Mutating a minibinder against an Smr domain-containing protein

The target was an Smr domain-containing protein from the Bacteroidota/Chlorobiota group, and the sequence used may represent just one domain of it. The site was a largely helical surface, bordered by a strand and loops, where acidic side chains lay beside exposed hydrophobic ones.

Target sequence: MLRRPTLTDDGRAVTLDLHGARIAEAEHLARRAAQEASGAGRSTLRIVHGASTTDWDGGNRTVKTALLDLLDSGALDAWVASEHLTEGAMLLGLSASGAPDRRRLTIGDL

Starting design, a 91-residue minibinder: NKFVKGFRELFVDKGNVKEAKEFAKELEKLLKKNGVSKTDIERVMHLLKKAIEQIKAGKVSEIAMLRAAKKILAILQKYGVKARFTSLEDQ

Predicted structure:
């Protein structure tokens, strides 16, 4: 069975696992997750995107590079205050607004 | 800041693809020499790739370039690395 993107939300931190996503889907889900997690008062969003081994001056666009482009363009600035990158994931500190929402987010909310 | 100013001059003011690529290659060597992590090198090189693509497309955004320069500078400062810019005008 093919992997599909998943989202988990423990009331403080959201993890978005983008395995199985195409690039356009990954961009959409990442932006929506940042918006919704920030709006629900979460502290962090962790996006799992897998490692890239592509040379900086060659190679095809990947989910990782598309998400870096999204982050670096400023498209997420309304919701993201800080970033910590690892080889396979990015940990984003969120600009949370208001008290945490008791309702846990699911992938269907994106 | 001298790095942000130099980056702006090379990538925005001059906008020469060959010189920008030469800078990227020299910066990569410098980062490797100074023990910068693979993840941080990849980040810097990706930022440089996107900056060079703007020059190639003839659609340079100064705001996007300054944003990229500041992110690269933050990585350089994390490792205490100083980069220099070489310009034909400096000769």
């Amino acid at each position: 069975m093919l992997r599909r993107p998943t989202l988990t939300d423990d009331g403080r931190a959201v993890t978005l696992d983008l395995h199985g996503a195409r690039i356009a889907e990954a961009e959409h889900l990442a932006r929506r997750a940042a918006q919704e997690a920030s709006g629900a008062g979460r502290s962090t969003l962790r996006i799992v995107h897998g490692a890239s081994t592509t040379d900086w001056d060659g190679g095809n666009r990947t989910v990782k590079t598309a998400l870096l482009d999204l982050l670096d363009s400023g498209a997420l600035d309304a919701w993201v205050a800080s970033e910590h990158l690892t080889e396979g994931a990015m940990l984003l500190g969120l600009s949370a607004s208001g008290a945490p929402d008791r309702r846990r987010l699911t992938i269907g909310d994106l | 800041n001298k790095f942000v100013k130099g980056f702006r001059e090379l990538f925005v003011d001059k906008g020469n693809v060959k010189e920008a690529k030469e800078f990227a290659k020299e910066l990569e060597k410098l980062l490797k020499k100074n023990g910068v992590s693979k993840t941080d090198i990849e980040r810097v090189m990706h930022l440089l790739k996107k900056a060079i693509e703007q020059i190639k497309a003839g659609k340079v955004s100064e705001i996007a370039m300054l944003r990229a320069a500041k992110k690269i500078l933050a990585i350089l400062q994390k490792y205490g690395v100083k980069a220099r810019f070489t310009s034909l005008e400096d000769q």

The binder met this site with helices 3 and 4, facing the target's acidic D69, D72, D77 and E83 and its hydrophobic W56, L68 and L85. None of these binders was made or assayed, so all structures and binding effects are predictions. Each mutant was built from, and compared with, the best design up to that point, called the current lead.

The first mutation was T39V, in helix 3, where the binder's threonine rested against target L85 and T86. The mutant was predicted to bind better and became the current lead. Valine kept those contacts and also reached target E87. It is about the size of threonine but has a methyl in place of the hydroxyl, which probably suited the neighboring leucine.

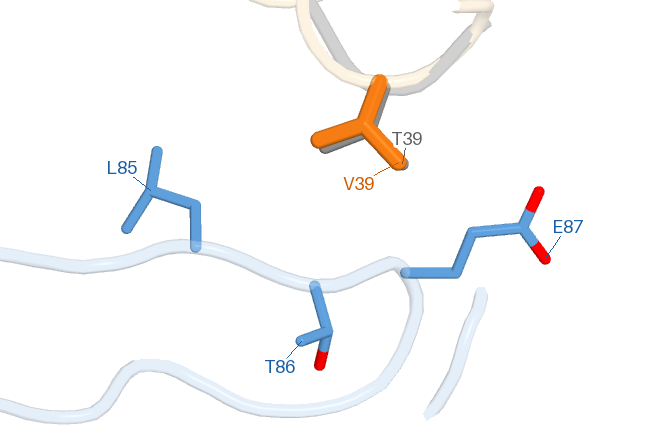
T39V, with the old side chain in gray, the new one in orange, and target L85, T86 and E87 in blue. Each close-up shows one of several predicted models, with close polar atoms joined by dashes; the text counts only contacts that most of the models share.

E28Q removed a negative charge from helix 2, at a residue that only grazed target W56. Predicted binding was essentially unchanged, and the mutation was not kept. Glutamine grazed W56 in the same way, suggesting that neither side chain contributed much directly.

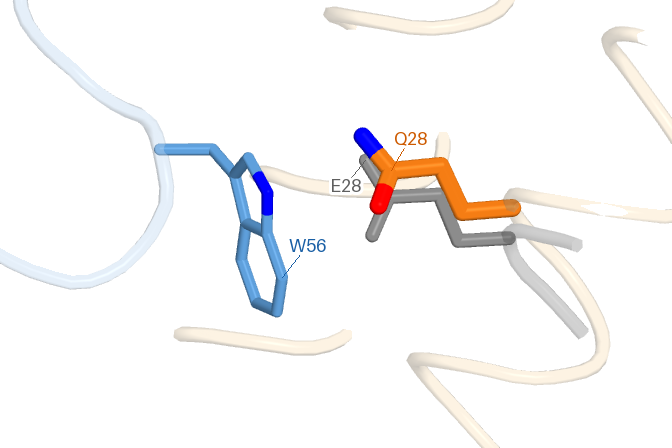
E28Q beside target W56.

R43M/M45L changed two residues in helix 3. Binder R43 had formed salt bridges with target D72 and E83 while lying against L68 and L85, and binder M45 had touched target W56. Predicted binding was far weaker, so the current lead stayed. The mutant could not be placed reliably on the target. Losing the arginine's salt bridges was a plausible cause, although the two mutations could not be judged separately.

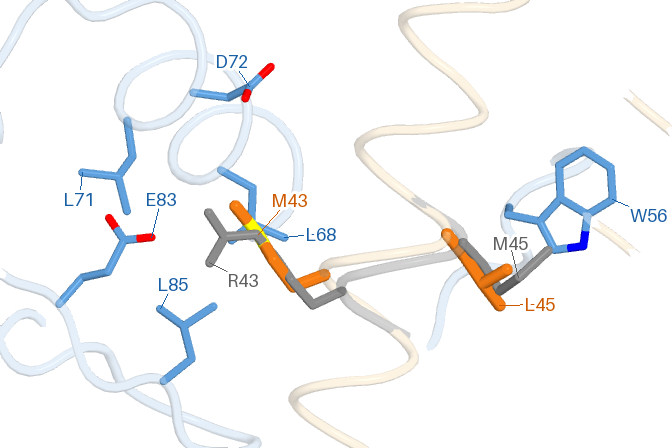
R43M/M45L with target W56, L68, D72, E83 and L85.

H46K replaced a helix 3 histidine that sat against target T65 and L68 and hydrogen-bonded to D69. This mutant was predicted to bind far worse and was dropped. It gave no dependable model of the complex. Lysine might seem a natural partner for aspartate, but its flexible chain may have been a poor substitute for a flat ring over T65 and L68.

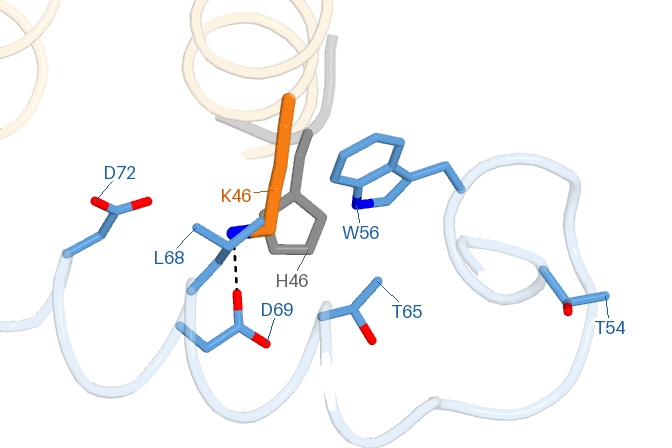
H46K with target T65, L68 and D69.

In helix 4, R67K altered an arginine that hydrogen-bonded to the backbone of target D72, contacted D72 and S73, and formed a salt bridge with D77. The mutant was predicted to bind more weakly, and arginine was retained. Lysine preserved only the D77 salt bridge. Arginine's broad guanidinium group can engage several partners at once, which probably mattered beyond its charge.

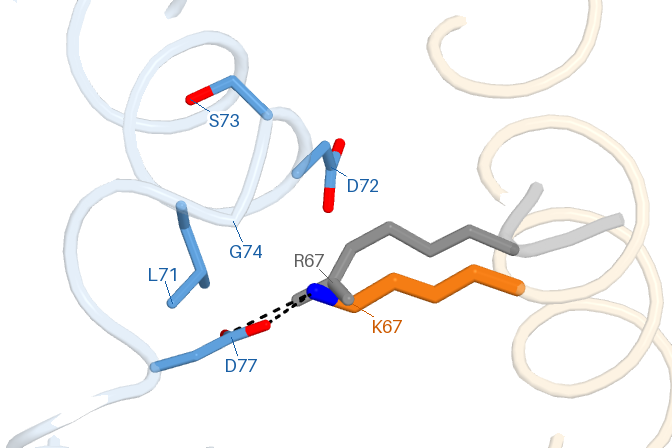
R67K with target D72, S73 and D77.

H46Y put a larger ring in place of the binder histidine that contacted target T65, L68 and D69. Predicted binding was stronger, and H46Y joined T39V in the current lead. Tyrosine maintained the packing and the D69 hydrogen bond while extending to target W56. Elsewhere, binder E42 traded its salt bridge with target K64 for contact with W56, binder M45 left W56, and binder R67 lost its packing against target D72. The broader ring may have covered this patch more fully while still satisfying the aspartate.

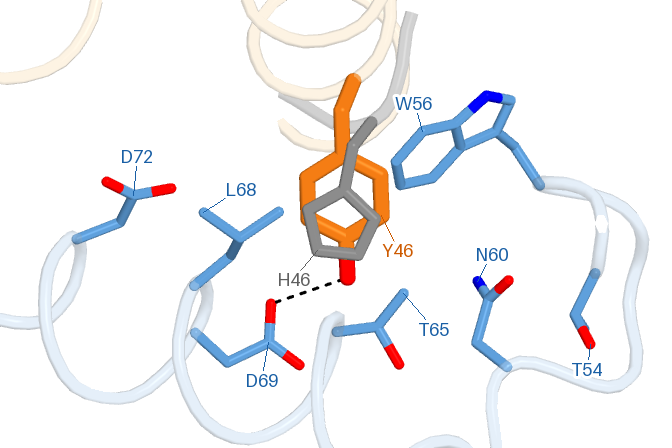
H46Y with target W56, T65, L68 and D69.

Y46H/I63K restored histidine where tyrosine had touched target W56, T65, L68 and D69, and replaced a helix 4 isoleucine that had no stable target contact. The pair was predicted to bind far more weakly and was discarded. Histidine held on to L68 and D69 but lost W56 and T65. New contacts from binder K38 to target E87, and from binder L47 and R67 to target D72, did not compensate. The smaller ring was a likely contributor, though this mutant did not isolate it.

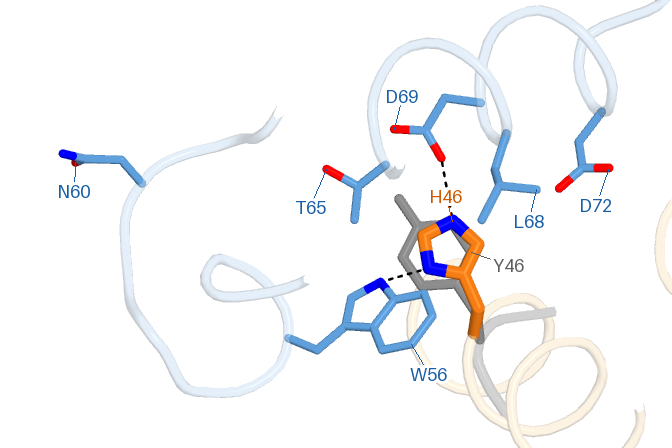
Y46H with target W56, T65, L68 and D69.

K78L exchanged a helix 4 lysine that brushed target H84. Predicted binding stayed about the same, and the current lead was kept. Leucine made no lasting target contact, and packing shifted a little elsewhere. The position appeared too peripheral for this exchange to matter.

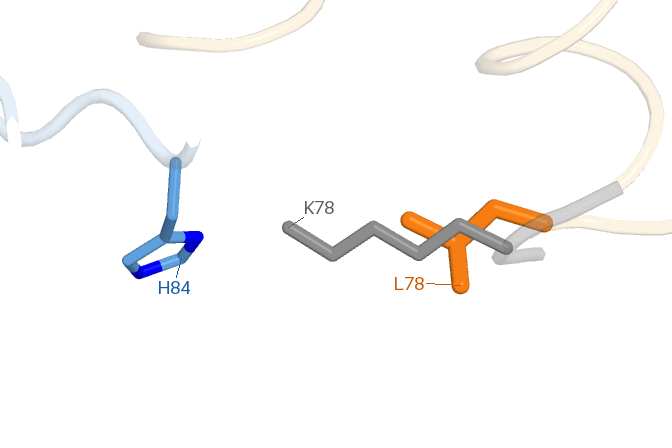
K78L beside target H84.

R43E reversed the charge of the binder arginine that bridged target D72 and E83 and leaned on L85. The mutant was predicted to bind far worse and was set aside. No reliable bound arrangement emerged, most likely because a carboxylate between two acidic residues would turn attraction into repulsion.

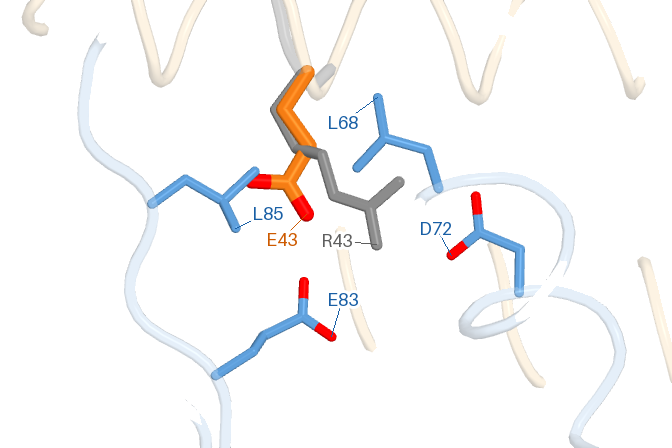
R43E laid onto the earlier design's pose, with target L68, D72, E83 and L85.

E28R/I63K introduced positive charges in helices 2 and 4, at positions with no persistent target contact in the current lead. This mutant was predicted to bind more tightly, and both mutations were carried forward. Neither new side chain settled against the target. Binder R67 regained its packing against target D72 as binder K71 lost its own, and binder E42 and Y46 lost touch with target W56. These contacts did not explain the gain. A more positive binder may have suited the acidic site, but neither mutation could be credited alone.

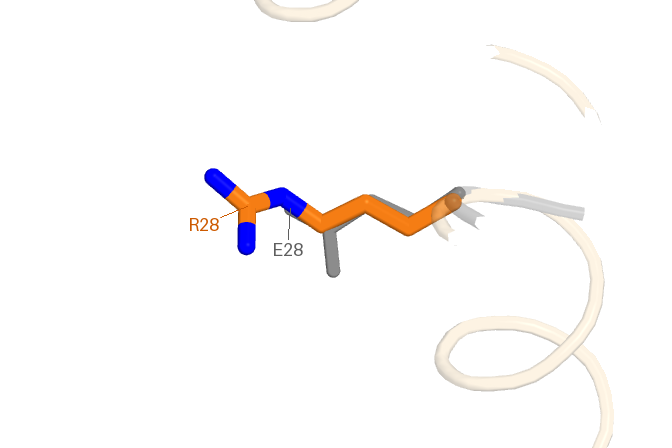
E28R, with no target residue near enough to be drawn.

V39S/Y46R replaced the binder valine lying against target L85, T86 and E87 and the tyrosine engaging target T65, L68 and D69. Predicted binding was much weaker, and neither mutation was kept. Serine hydrogen-bonded to E87, while arginine touched T65 and formed a salt bridge with D69. These positions no longer covered L85 and L68, however, suggesting that the new polar contacts could not make up for lost hydrophobic packing.

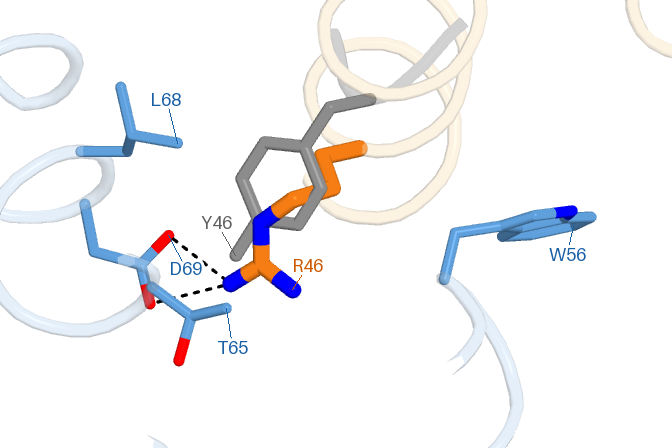
Y46R with target W56, T65, L68 and D69.

R8L/Y46H changed a helix 1 arginine with no regular target contact, along with the tyrosine over target T65, L68 and D69. The mutant was predicted to bind far worse, leaving the current lead in place. Leucine did not engage the target, histidine kept the tyrosine's partners, and some contacts appeared elsewhere, so the contacts offered no clear explanation. The smaller ring, the lost positive charge or both may have been responsible.

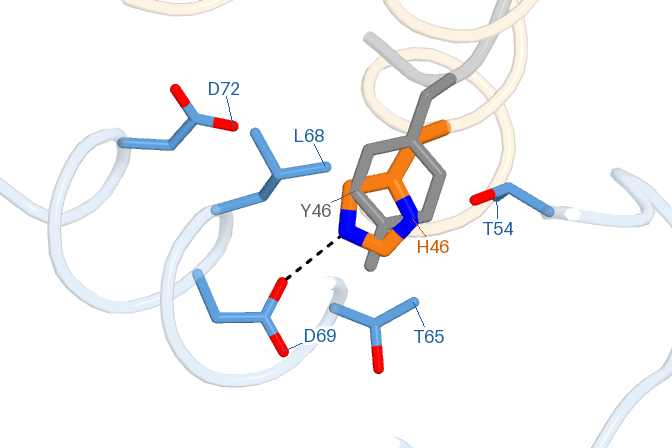
Y46H with target T65, L68, D69 and D72.

L47A/K49T shortened two helix 3 side chains, which had lightly touched target D72 and W56, respectively. Predicted binding was weaker, and the pair was dropped. Alanine made no stable contact, whereas threonine lay against W56 and hydrogen-bonded to its backbone. Binder R43 gained contact with target L68, but binder V39 lost target E87 and binder K71 lost its salt bridge to target D72. Those losses, or the reduced positive charge, may have outweighed the gains.

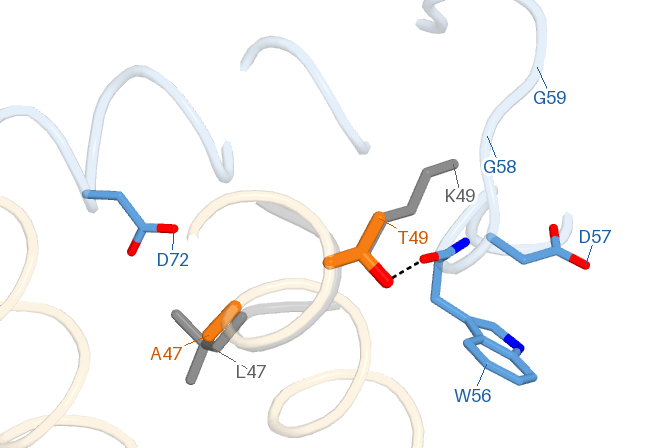
L47A/K49T with target W56, D57, G58, G59 and D72.

E42N neutralized a helix 3 glutamate that by then had only a glancing contact with target K64. The mutant was predicted to bind about as well as the current lead and was not adopted. Asparagine skimmed target T53 and T54, and binder R28 came against target W56. One marginal interaction had apparently been exchanged for others.

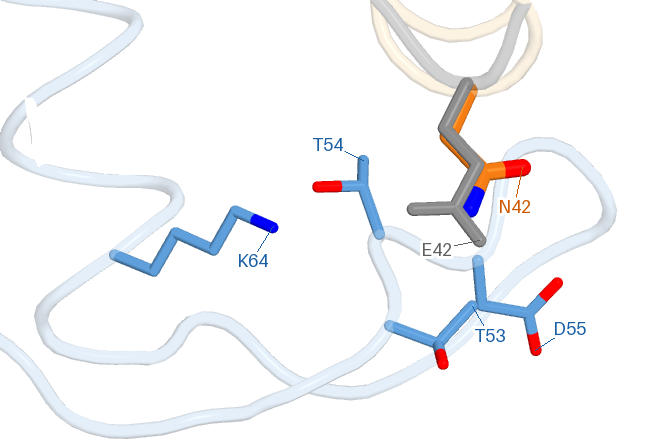
E42N with target T53, T54, D55 and K64.

R43E was then tried in the current lead carrying E28R/I63K, where the arginine still paired with target D72 and E83 and contacted L85. Predicted binding was again far weaker, and the mutant was rejected. Its position on the target was uncertain. Extra positive charge elsewhere seemed unable to offset an acid at this spot.

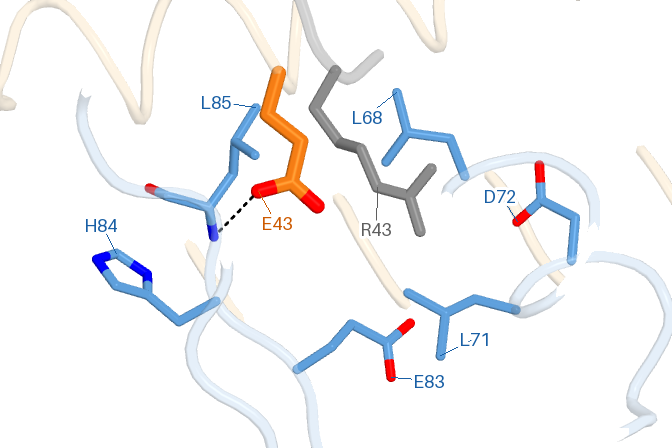
R43E with target D72, E83, H84 and L85.

R43L/K50Y replaced that same arginine together with the helix 3 lysine that formed a salt bridge with target D69. The mutant was predicted to bind much more weakly and was not retained. No trustworthy placement was found, plausibly because helix 3 could no longer form salt bridges with D69, D72 and E83. The share due to K50Y remained unknown.

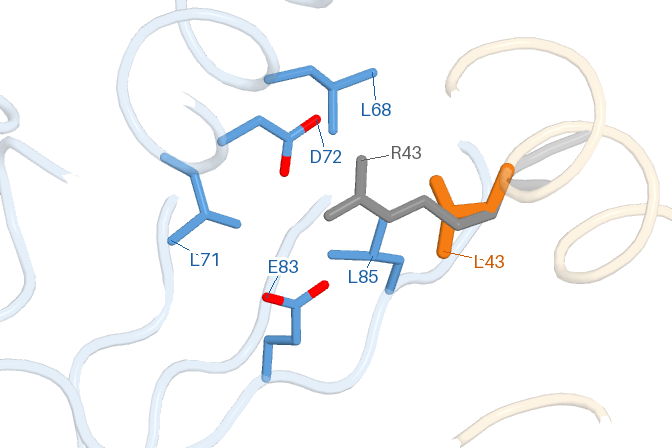
R43L laid onto the earlier design's pose, with target L68, D72, E83 and L85.

R43K kept the positive charge facing target D72, E83 and L85 but changed the group carrying it. Predicted binding was far weaker, so the current lead stood. Lysine reproduced the salt bridges and the L85 contact, leaving the size of the loss unexplained by contacts alone. Arginine's flat guanidinium group may have spanned the acids with better hydrogen-bond geometry than a single amino group could.

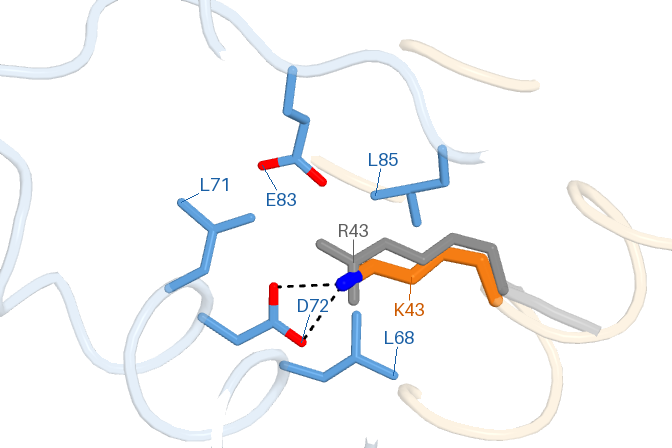
R43K with target L68, D72, E83 and L85.

The best design overall was E28R/T39V/H46Y/I63K. It was predicted to bind far better than the starting design, and its interface was modelled with confidence.

Final sequence: NKFVKGFRELFVDKGNVKEAKEFAKELRKLLKKNGVSKVDIERVMYLLKKAIEQIKAGKVSEKAMLRAAKKILAILQKYGVKARFTSLEDQ

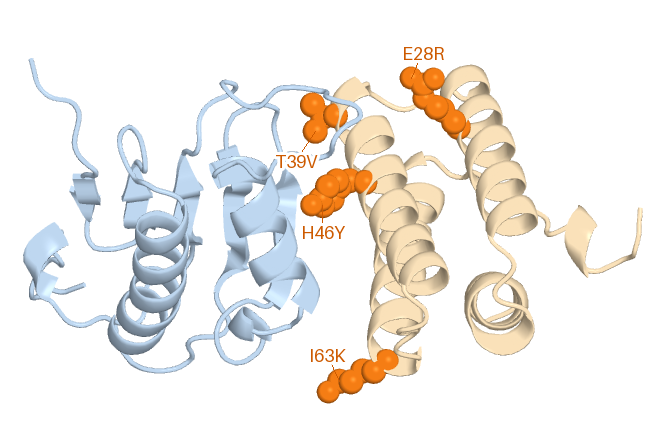
The final complex, with the target in pale blue, the binder in pale orange, and side chains that differ from the start as orange spheres.

Taken together, the predictions favored a binder that met the target's acids with basic side chains and covered the hydrophobic residues beside them. Binder position 43 called for arginine, bridging target D72 and E83 next to L85, and every mutant that replaced it was predicted to bind far worse. Binder position 67 also favored arginine, which in the final design paired with target D77 and hydrogen-bonded to the backbone of L71 and D72. Binder K50 paired with target D69, and binder K71 with target D72 and E83, although neither lysine was mutated on its own.

For packing, the predictions favored a small hydrophobic residue, valine, at binder position 39 against target L85, T86 and E87. At binder position 46 they favored tyrosine, which covered target T65 and L68 while hydrogen-bonding to D69. Added positive charge outside the contact surface may have helped, but simply neutralizing binder E28 or E42 made little difference. The changes they argued against were an acid at position 43, lysine as a stand-in for either interface arginine, and a flexible charged chain in place of the ring at position 46.